# Shaping a nanobody against a MalT-like TPR region domain-containing protein

The target, a MalT-like TPR region domain-containing protein or one domain of it: MSTETMDVFHKKTAVTLFNGVWDLMEKETRSQQETDAMIHMAHASRYHWEQAGNALNLSRGEWQISRVYAILGRAEPALYHAHRNLEICLSNEIRDFDLAYAYEALARAYLTAGDGTKYSEYMETAILAAGQIDKEENRTLLENDLNQLKLHAAKLGW

The starting nanobody: QVQLQESGGGLVQPGGSLRLSCAASGFTLSKFVMNWVRQAPGEGREWVSSISNVVDKPYYADSVKGRFTIARDNVKNTLYLLMDSLKSDDTAVYYCARLRGMGGFDDDDYVSWGQGTQVTVSS

Modelled complex:
Amino acid sequence: MSTETMDVFHKKTAVTLFNGVWDLMEKETRSQQETDAMIHMAHASRYHWEQAGNALNLSRGEWQISRVYAILGRAEPALYHAHRNLEICLSNEIRDFDLAYAYEALARAYLTAGDGTKYSEYMETAILAAGQIDKEENRTLLENDLNQLKLHAAKLGW
Amino acid sequence: QVQLQESGGGLVQPGGSLRLSCAASGFTLSKFVMNWVRQAPGEGREWVSSISNVVDKPYYADSVKGRFTIARDNVKNTLYLLMDSLKSDDTAVYYCARLRGMGGFDDDDYVSWGQGTQVTVSS
Repeated sequence: MSTETMDVFHKKTAVTLFNGVWDLMEKETRSQQETDAMIHMAHASRYHWEQAGNALNLSRGEWQISRVYAILGRAEPALYHAHRNLEICLSNEIRDFDLAYAYEALARAYLTAGDGTKYSEYMETAILAAGQIDKEENRTLLENDLNQLKLHAAKLGW
Repeated sequence: QVQLQESGGGLVQPGGSLRLSCAASGFTLSKFVMNWVRQAPGEGREWVSSISNVVDKPYYADSVKGRFTIARDNVKNTLYLLMDSLKSDDTAVYYCARLRGMGGFDDDDYVSWGQGTQVTVSS
């Protein structure tokens, strides 16, 4: 199999796995098998991007892994991958929508960790970054996620 | 399997009205930000409207504000676009769409699309 054919395989597989993770994240309840699959697929998608993807693909892979662990209540890995997401964005001059979502990932991970101070810092940063997003449809997507986080924080008394 | 099926398009005179429907299957529509996107012949896709799944807040492109209304019926699992004061510039195929990724609607790999419904505003 040629290098170009392997690149196509890796990219298609990364996308398929990423979308499969979304299907699992969107469920209200998951069996143990589904939870294991969600974790494995997110990491596998990120790995396939490592083989044939660019920095943007890698940053989005880290974002999804962070979101998976936040949904599962696993604060330490959610924080690790949210920081990796931001690091890739900053070191590769990735801005706009993806940078704003890196701050959203950190806010969500700190909410999961119970750190109200860091949550508030990254939420404020994410809100400011959302206001700078060029395409309105991309801005509304992030604002929707930030509104969800605000509702969760409010239930905690924050 | 996620499926989206648009209907309600047709031929209408300028100033007329149409209601588009998007029947969703394979997922609960109210759990996602849902979108209307249109594509005129020979042009790129243009975002039209979104509705939030958290607070039911609608959003509209400047070109349609005040004329179009997005709505959903959670019992029927159906998204609507109510179009009033139609203009020739509104002629396009209209799609309902669900984003899965962090790309815009130009990144087809991360968007679930319907088949589309044609709206033609005759002058």

The site is almost entirely helical. It includes the target's aromatic W22, W63, F97 and Y101, its acidic D23, E26 and E28, and a largely polar stretch from E136 to Q148. Residues are numbered sequentially along each chain, not by an antibody scheme.

All structures and effects on binding described here are computed, not measured. Each candidate makes one or more substitutions in the nanobody and is compared with the reference, the best design so far.

## CDR3 against the target's helices

What happens with G104A and D109L, when the binder's G104 only grazes target N138, and its D109 rests on target V15 with a backbone hydrogen bond to N19?

The pair is predicted to stabilize the complex, and this candidate becomes the reference. A104 sits against target V15 and F18, while L109 lies against target N138. Added nonpolar contact plausibly helps, though neither substitution can be credited alone.

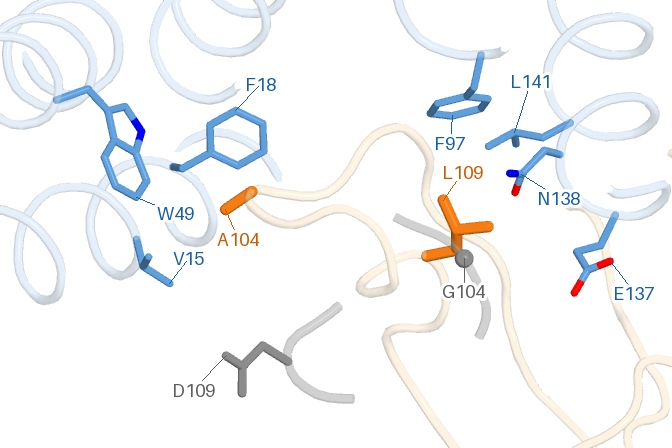
G104A and D109L near target V15, F18 and N138, with the old binder laid onto the new pose, old side chains gray, new ones orange and target residues blue. Dashes in these pictures mark polar contacts in a single prediction; only those that persist from model to model count as bonds in the text.

How do R100L and G101L fare, given that binder R100 leans on target W22 and forms salt bridges with D23 and E26, while G101 brushes target W22 and L141?

They bring a large predicted loss and are dropped. No reliable pose emerges, so there are no new contacts to examine. Removing the charge, crowding the glycine's position, or both could be responsible.

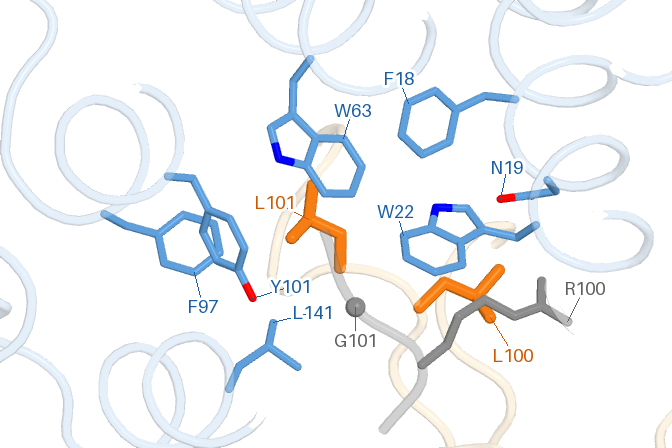
The site of R100L and G101L, with target W22, W63 and L141.

## CDR3 and CDR1 at polar surfaces

What does D107T do, where the binder's aspartate forms a salt bridge with target K135?

Predicted affinity stays about the same, and the reference is kept. T107 finds no lasting partner, and binder S52 loses its hydrogen bond to target N144. The salt bridge may be worth little, as is common when water competes for both charges.

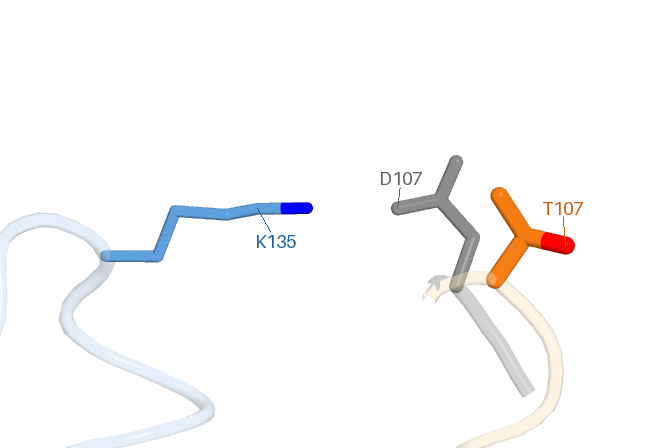
D107T shown with target K135.

In CDR1, binder F32 lies against target E26. What comes of F32Y?

No appreciable change in affinity is expected, so phenylalanine stays. The tyrosine only skims E26, and its added hydroxyl appears to gain nothing.

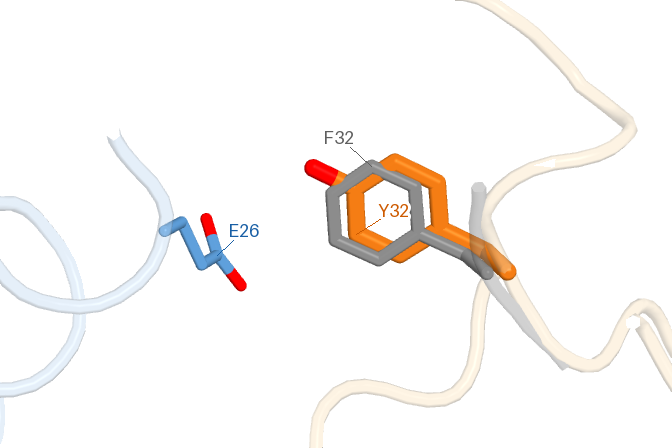
F32Y shown with target E26.

What about Y110K, which replaces a CDR3 tyrosine in faint contact with target E137?

This candidate is predicted to be about as stable as the reference and is not adopted. K110 just reaches target N19, and binder V55 gains contact with target N147. Neither side chain at 110 engages the target much, which may explain the tolerance.

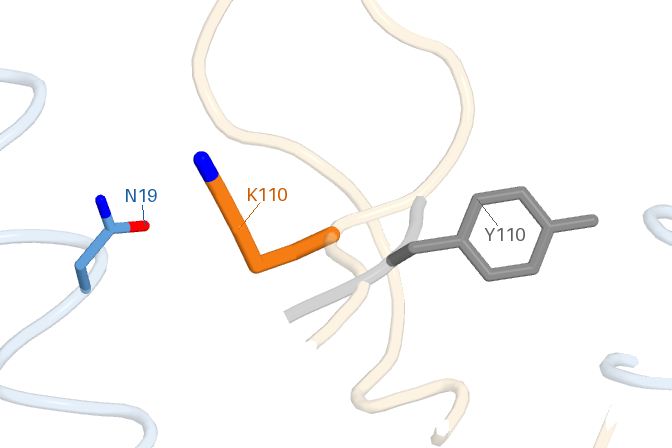
Y110K near target N19, with the old binder laid onto the new pose.

## CDR3 at the aromatic cluster

Binder G101 lightly touches target W22 and L141, and binder D106 does the same with target L56 and R60. What follows from G101M with D106V?

The pair is expected to reduce affinity and is set aside. V106 remains at the fringe of L56 and R60. M101 makes a backbone hydrogen bond to target W22 and settles against R60, W63, F97 and Y101, while the binder's M102 loses its hold on W22, R60 and W63. The new methionine seems to displace its neighbor rather than add to it, although D106V may also contribute.

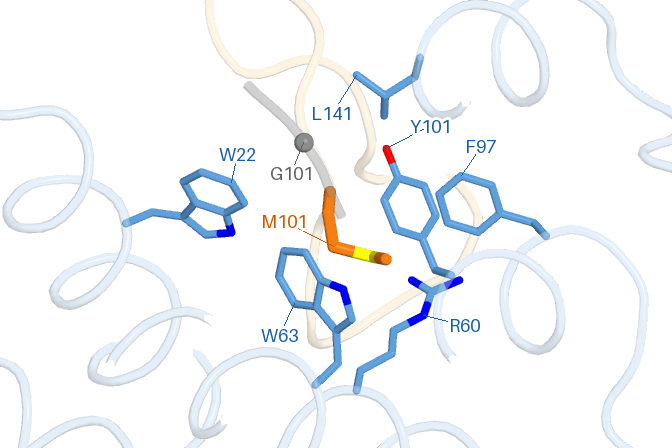
G101M among target W22, R60, W63, F97 and Y101.

How do G101N and D106Y compare, replacing the same two loosely engaged residues?

They are predicted to destabilize the complex, so the reference stands. N101 contacts target W22, W63, Y101 and L141 and hydrogen-bonds to D145. Y106 meets target L56 and makes a backbone hydrogen bond to R60. These added contacts do not explain the loss, though burying a polar amide or giving up glycine's flexibility could carry a cost.

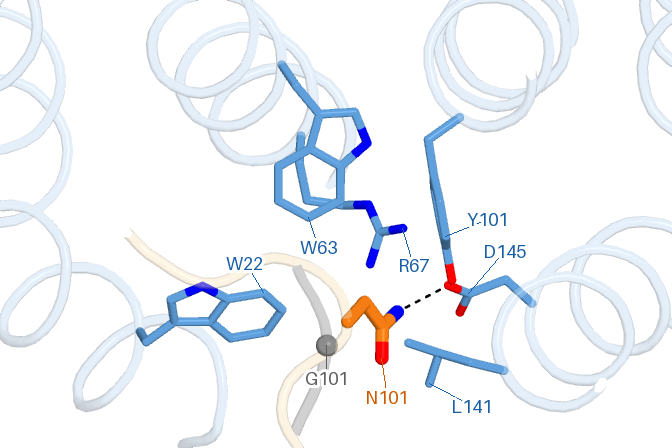
G101N with target W22, W63, Y101, L141 and D145.

Binder M102 nestles against target R60, W63, F97 and Y101, with a backbone hydrogen bond to W22. What is the effect of M102E?

It is expected to reduce affinity sharply and is rejected. E102 forms a salt bridge with target R60 and still touches Y101, but it loses W22, W63 and F97 and sits near the target's negatively charged D98. The pose shifts, and binder A104 comes away from target V15 and F18. The salt bridge probably cannot repay the cost of placing a carboxylate among aromatic rings and beside another acid.

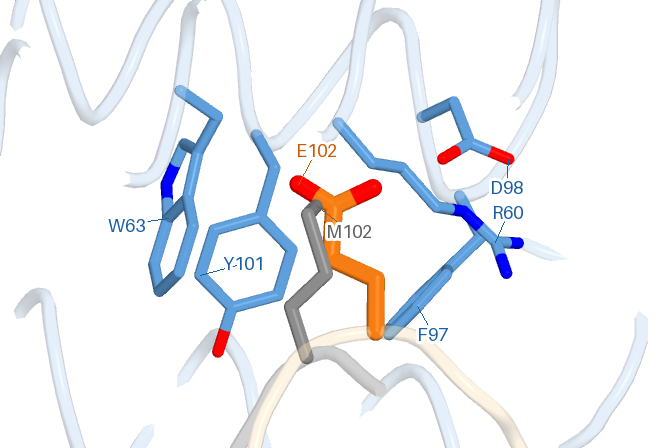
M102E with target R60, W63, F97, D98 and Y101.

And if that methionine, with its contacts to target R60 and the aromatic rings, is changed by M102P?

The result is a predicted gain, and this candidate becomes the reference. P102 keeps the backbone hydrogen bond to target W22 and the packing against W63, F97 and Y101, though not R60. Elsewhere, binder D106 gains contact with target L56, and binder S52 loses its hydrogen bond to target N144. Proline is nonpolar and restricts the backbone, so it may hold the loop in a shape that suits the cluster.

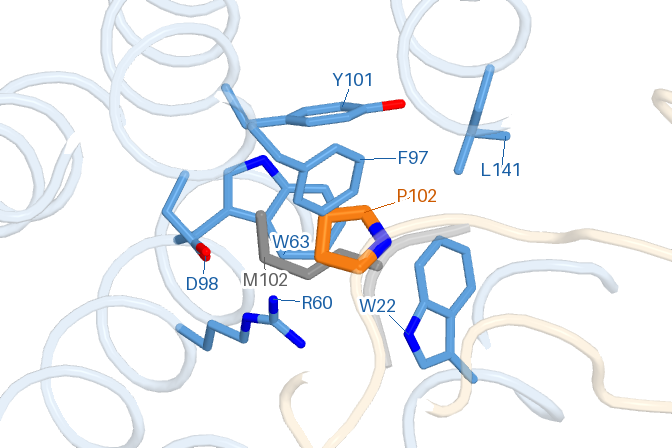
P102, introduced by M102P, among target W22, W63, F97 and Y101.

What do V33T and G101I do together, where CDR1's V33 rests on target N144 and binder G101 grazes target W22 and L141?

A predicted loss follows, and neither is kept. T33 hydrogen-bonds to N144, while I101 makes a backbone hydrogen bond to target W22 and presses against R60, W63, F97 and Y101. Binder S52 regains its bond to N144, but N53 and V54 lose their backbone bonds to it, and binder Y59 loses its bond to target E143. Every replacement of G101 so far accompanies a predicted loss, suggesting that glycine's size or flexibility matters, although none is tested alone.

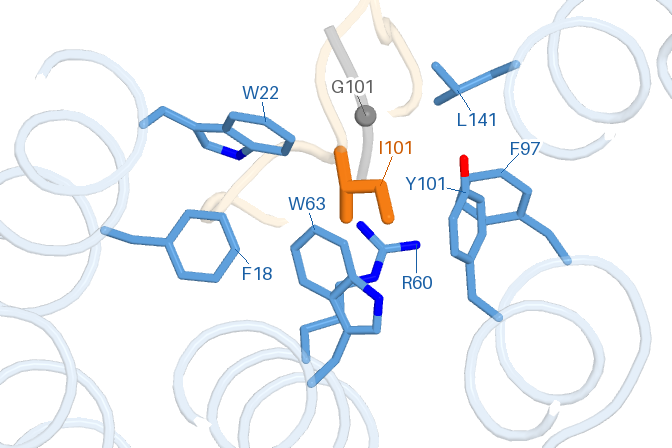
G101I with target W22, R60, W63, F97 and Y101.

## The acidic patch and the helix around target N144

With P102 now in the reference, how does F32Y fare, replacing the ring that still lies on target E26?

The prediction is again neutral, and F32 stays. This time the tyrosine keeps the packing against E26, so either ring seems adequate.

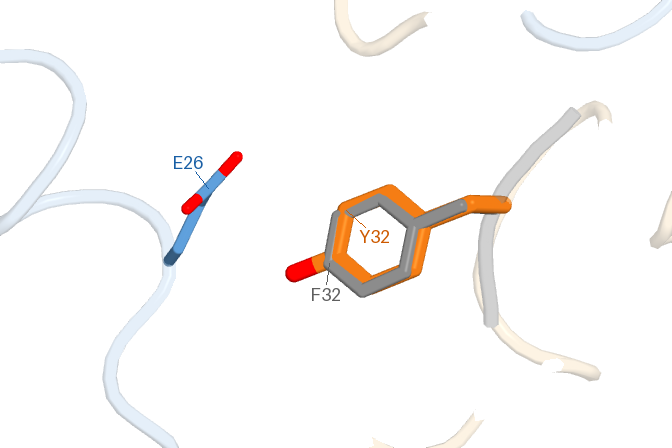
F32Y beside target E26.

What is the result of Y110M, at the binder tyrosine that only brushes target E137?

It is predicted to destabilize the complex and is discarded. M110 has no consistent target contact, binder F105 loses its backbone hydrogen bond to target R60, and binder D106 leaves target L56. Since lysine is tolerated in the earlier reference, a strict need for a ring is unlikely. Methionine may instead alter how the loop sits.

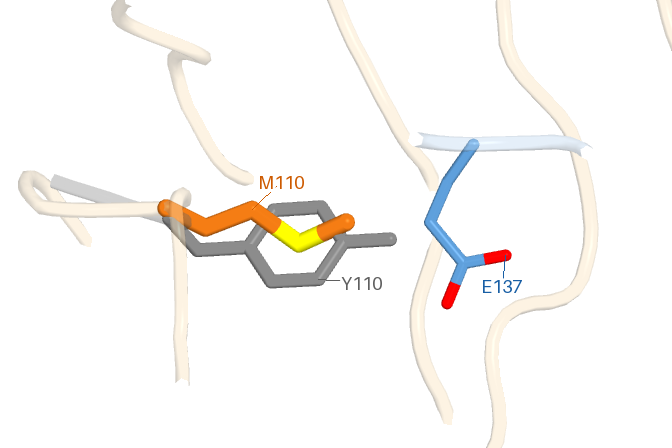
Y110M shown with target E137.

In CDR2, N53 hydrogen-bonds to target N144 through both backbone and side chain. What does N53G change?

Expected affinity is essentially level, and the reference remains. G53 keeps the backbone bond, while binder L99 and Y110 gain contacts with target E137. The side-chain bond appears dispensable, or those new contacts offset its loss.

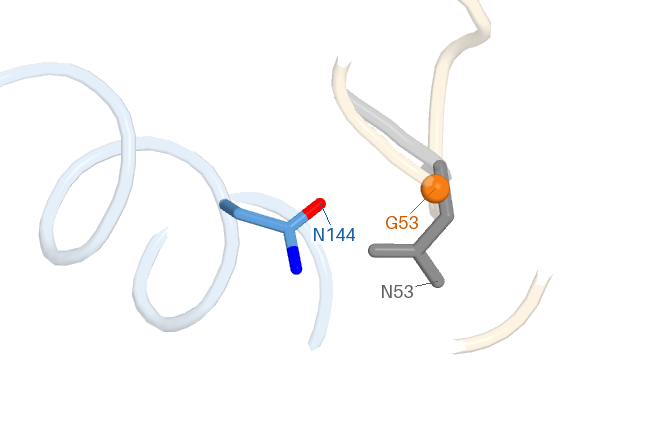
N53G beside target N144.

Binder Y59 lies on target T140 and hydrogen-bonds to E143, while binder R100 touches target W22 and pairs with D23 and E26. What comes of Y59H with R100L?

There is no clear predicted gain or loss, and the pair is not carried forward. H59 touches and hydrogen-bonds to target E136, and L100 retains W22 without the salt bridges. Binder K31 trades target E28 for N144 and Q148. The arginine thus seems replaceable in this setting, which points toward G101L in the earlier large loss, though Y59H could be compensating here.

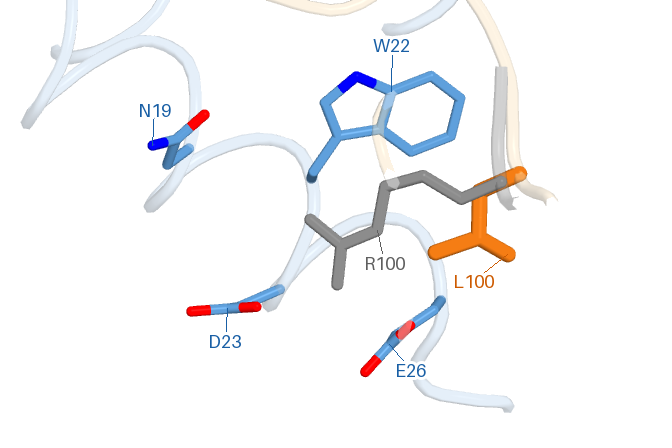
R100L with target N19, W22, D23 and E26.

How does N53H fare, putting a ring in place of the asparagine whose backbone and side chain both bond to target N144?

The complex is predicted to be about equally stable, so asparagine stays. H53 preserves both kinds of hydrogen bond. Asparagine, glycine and histidine all keep the backbone bond, which may matter more than the side chain.

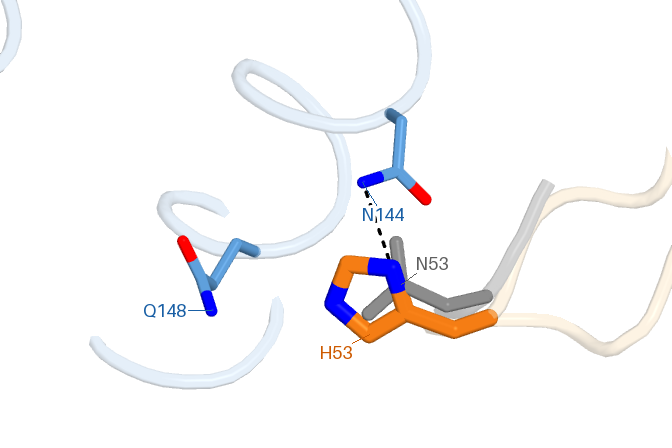
N53H with target N144 and Q148.

## The interface as a whole

The best design carries G104A, D109L and M102P: QVQLQESGGGLVQPGGSLRLSCAASGFTLSKFVMNWVRQAPGEGREWVSSISNVVDKPYYADSVKGRFTIARDNVKNTLYLLMDSLKSDDTAVYYCARLRGPGAFDDDLYVSWGQGTQVTVSS

It is expected to enhance affinity greatly over the starting nanobody, and its interface is modelled with confidence.

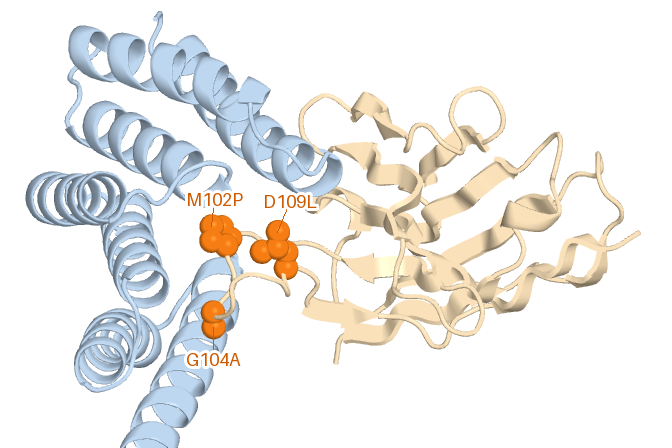
The whole final complex, with the target pale blue, the binder pale orange and side chains that differ from the start as orange spheres.

What does this target want from a binder?

The predictions favor a CDR3 that brings nonpolar side chains to the target's aromatic surface. Proline at 102 fits against target W63, F97 and Y101, with a backbone bond to W22. Alanine at 104 and leucine at 109 are favored as a pair, the first on target V15 and F18 and the second, in the final model, on F97. The backbones of binder G103 and F105 hold target R60.

Around this core, binder N53 and V54 make backbone bonds to target N144, and binder K31, R98 and R100 pair with the target's acidic patch, although the charge at 100 may be optional. Positions 32, 53 and 107 tolerate the alternatives tried, without predicted benefit. The predictions argue against glutamate at 102 and methionine at 110 and, on the evidence of paired substitutions only, against replacing the glycine at 101.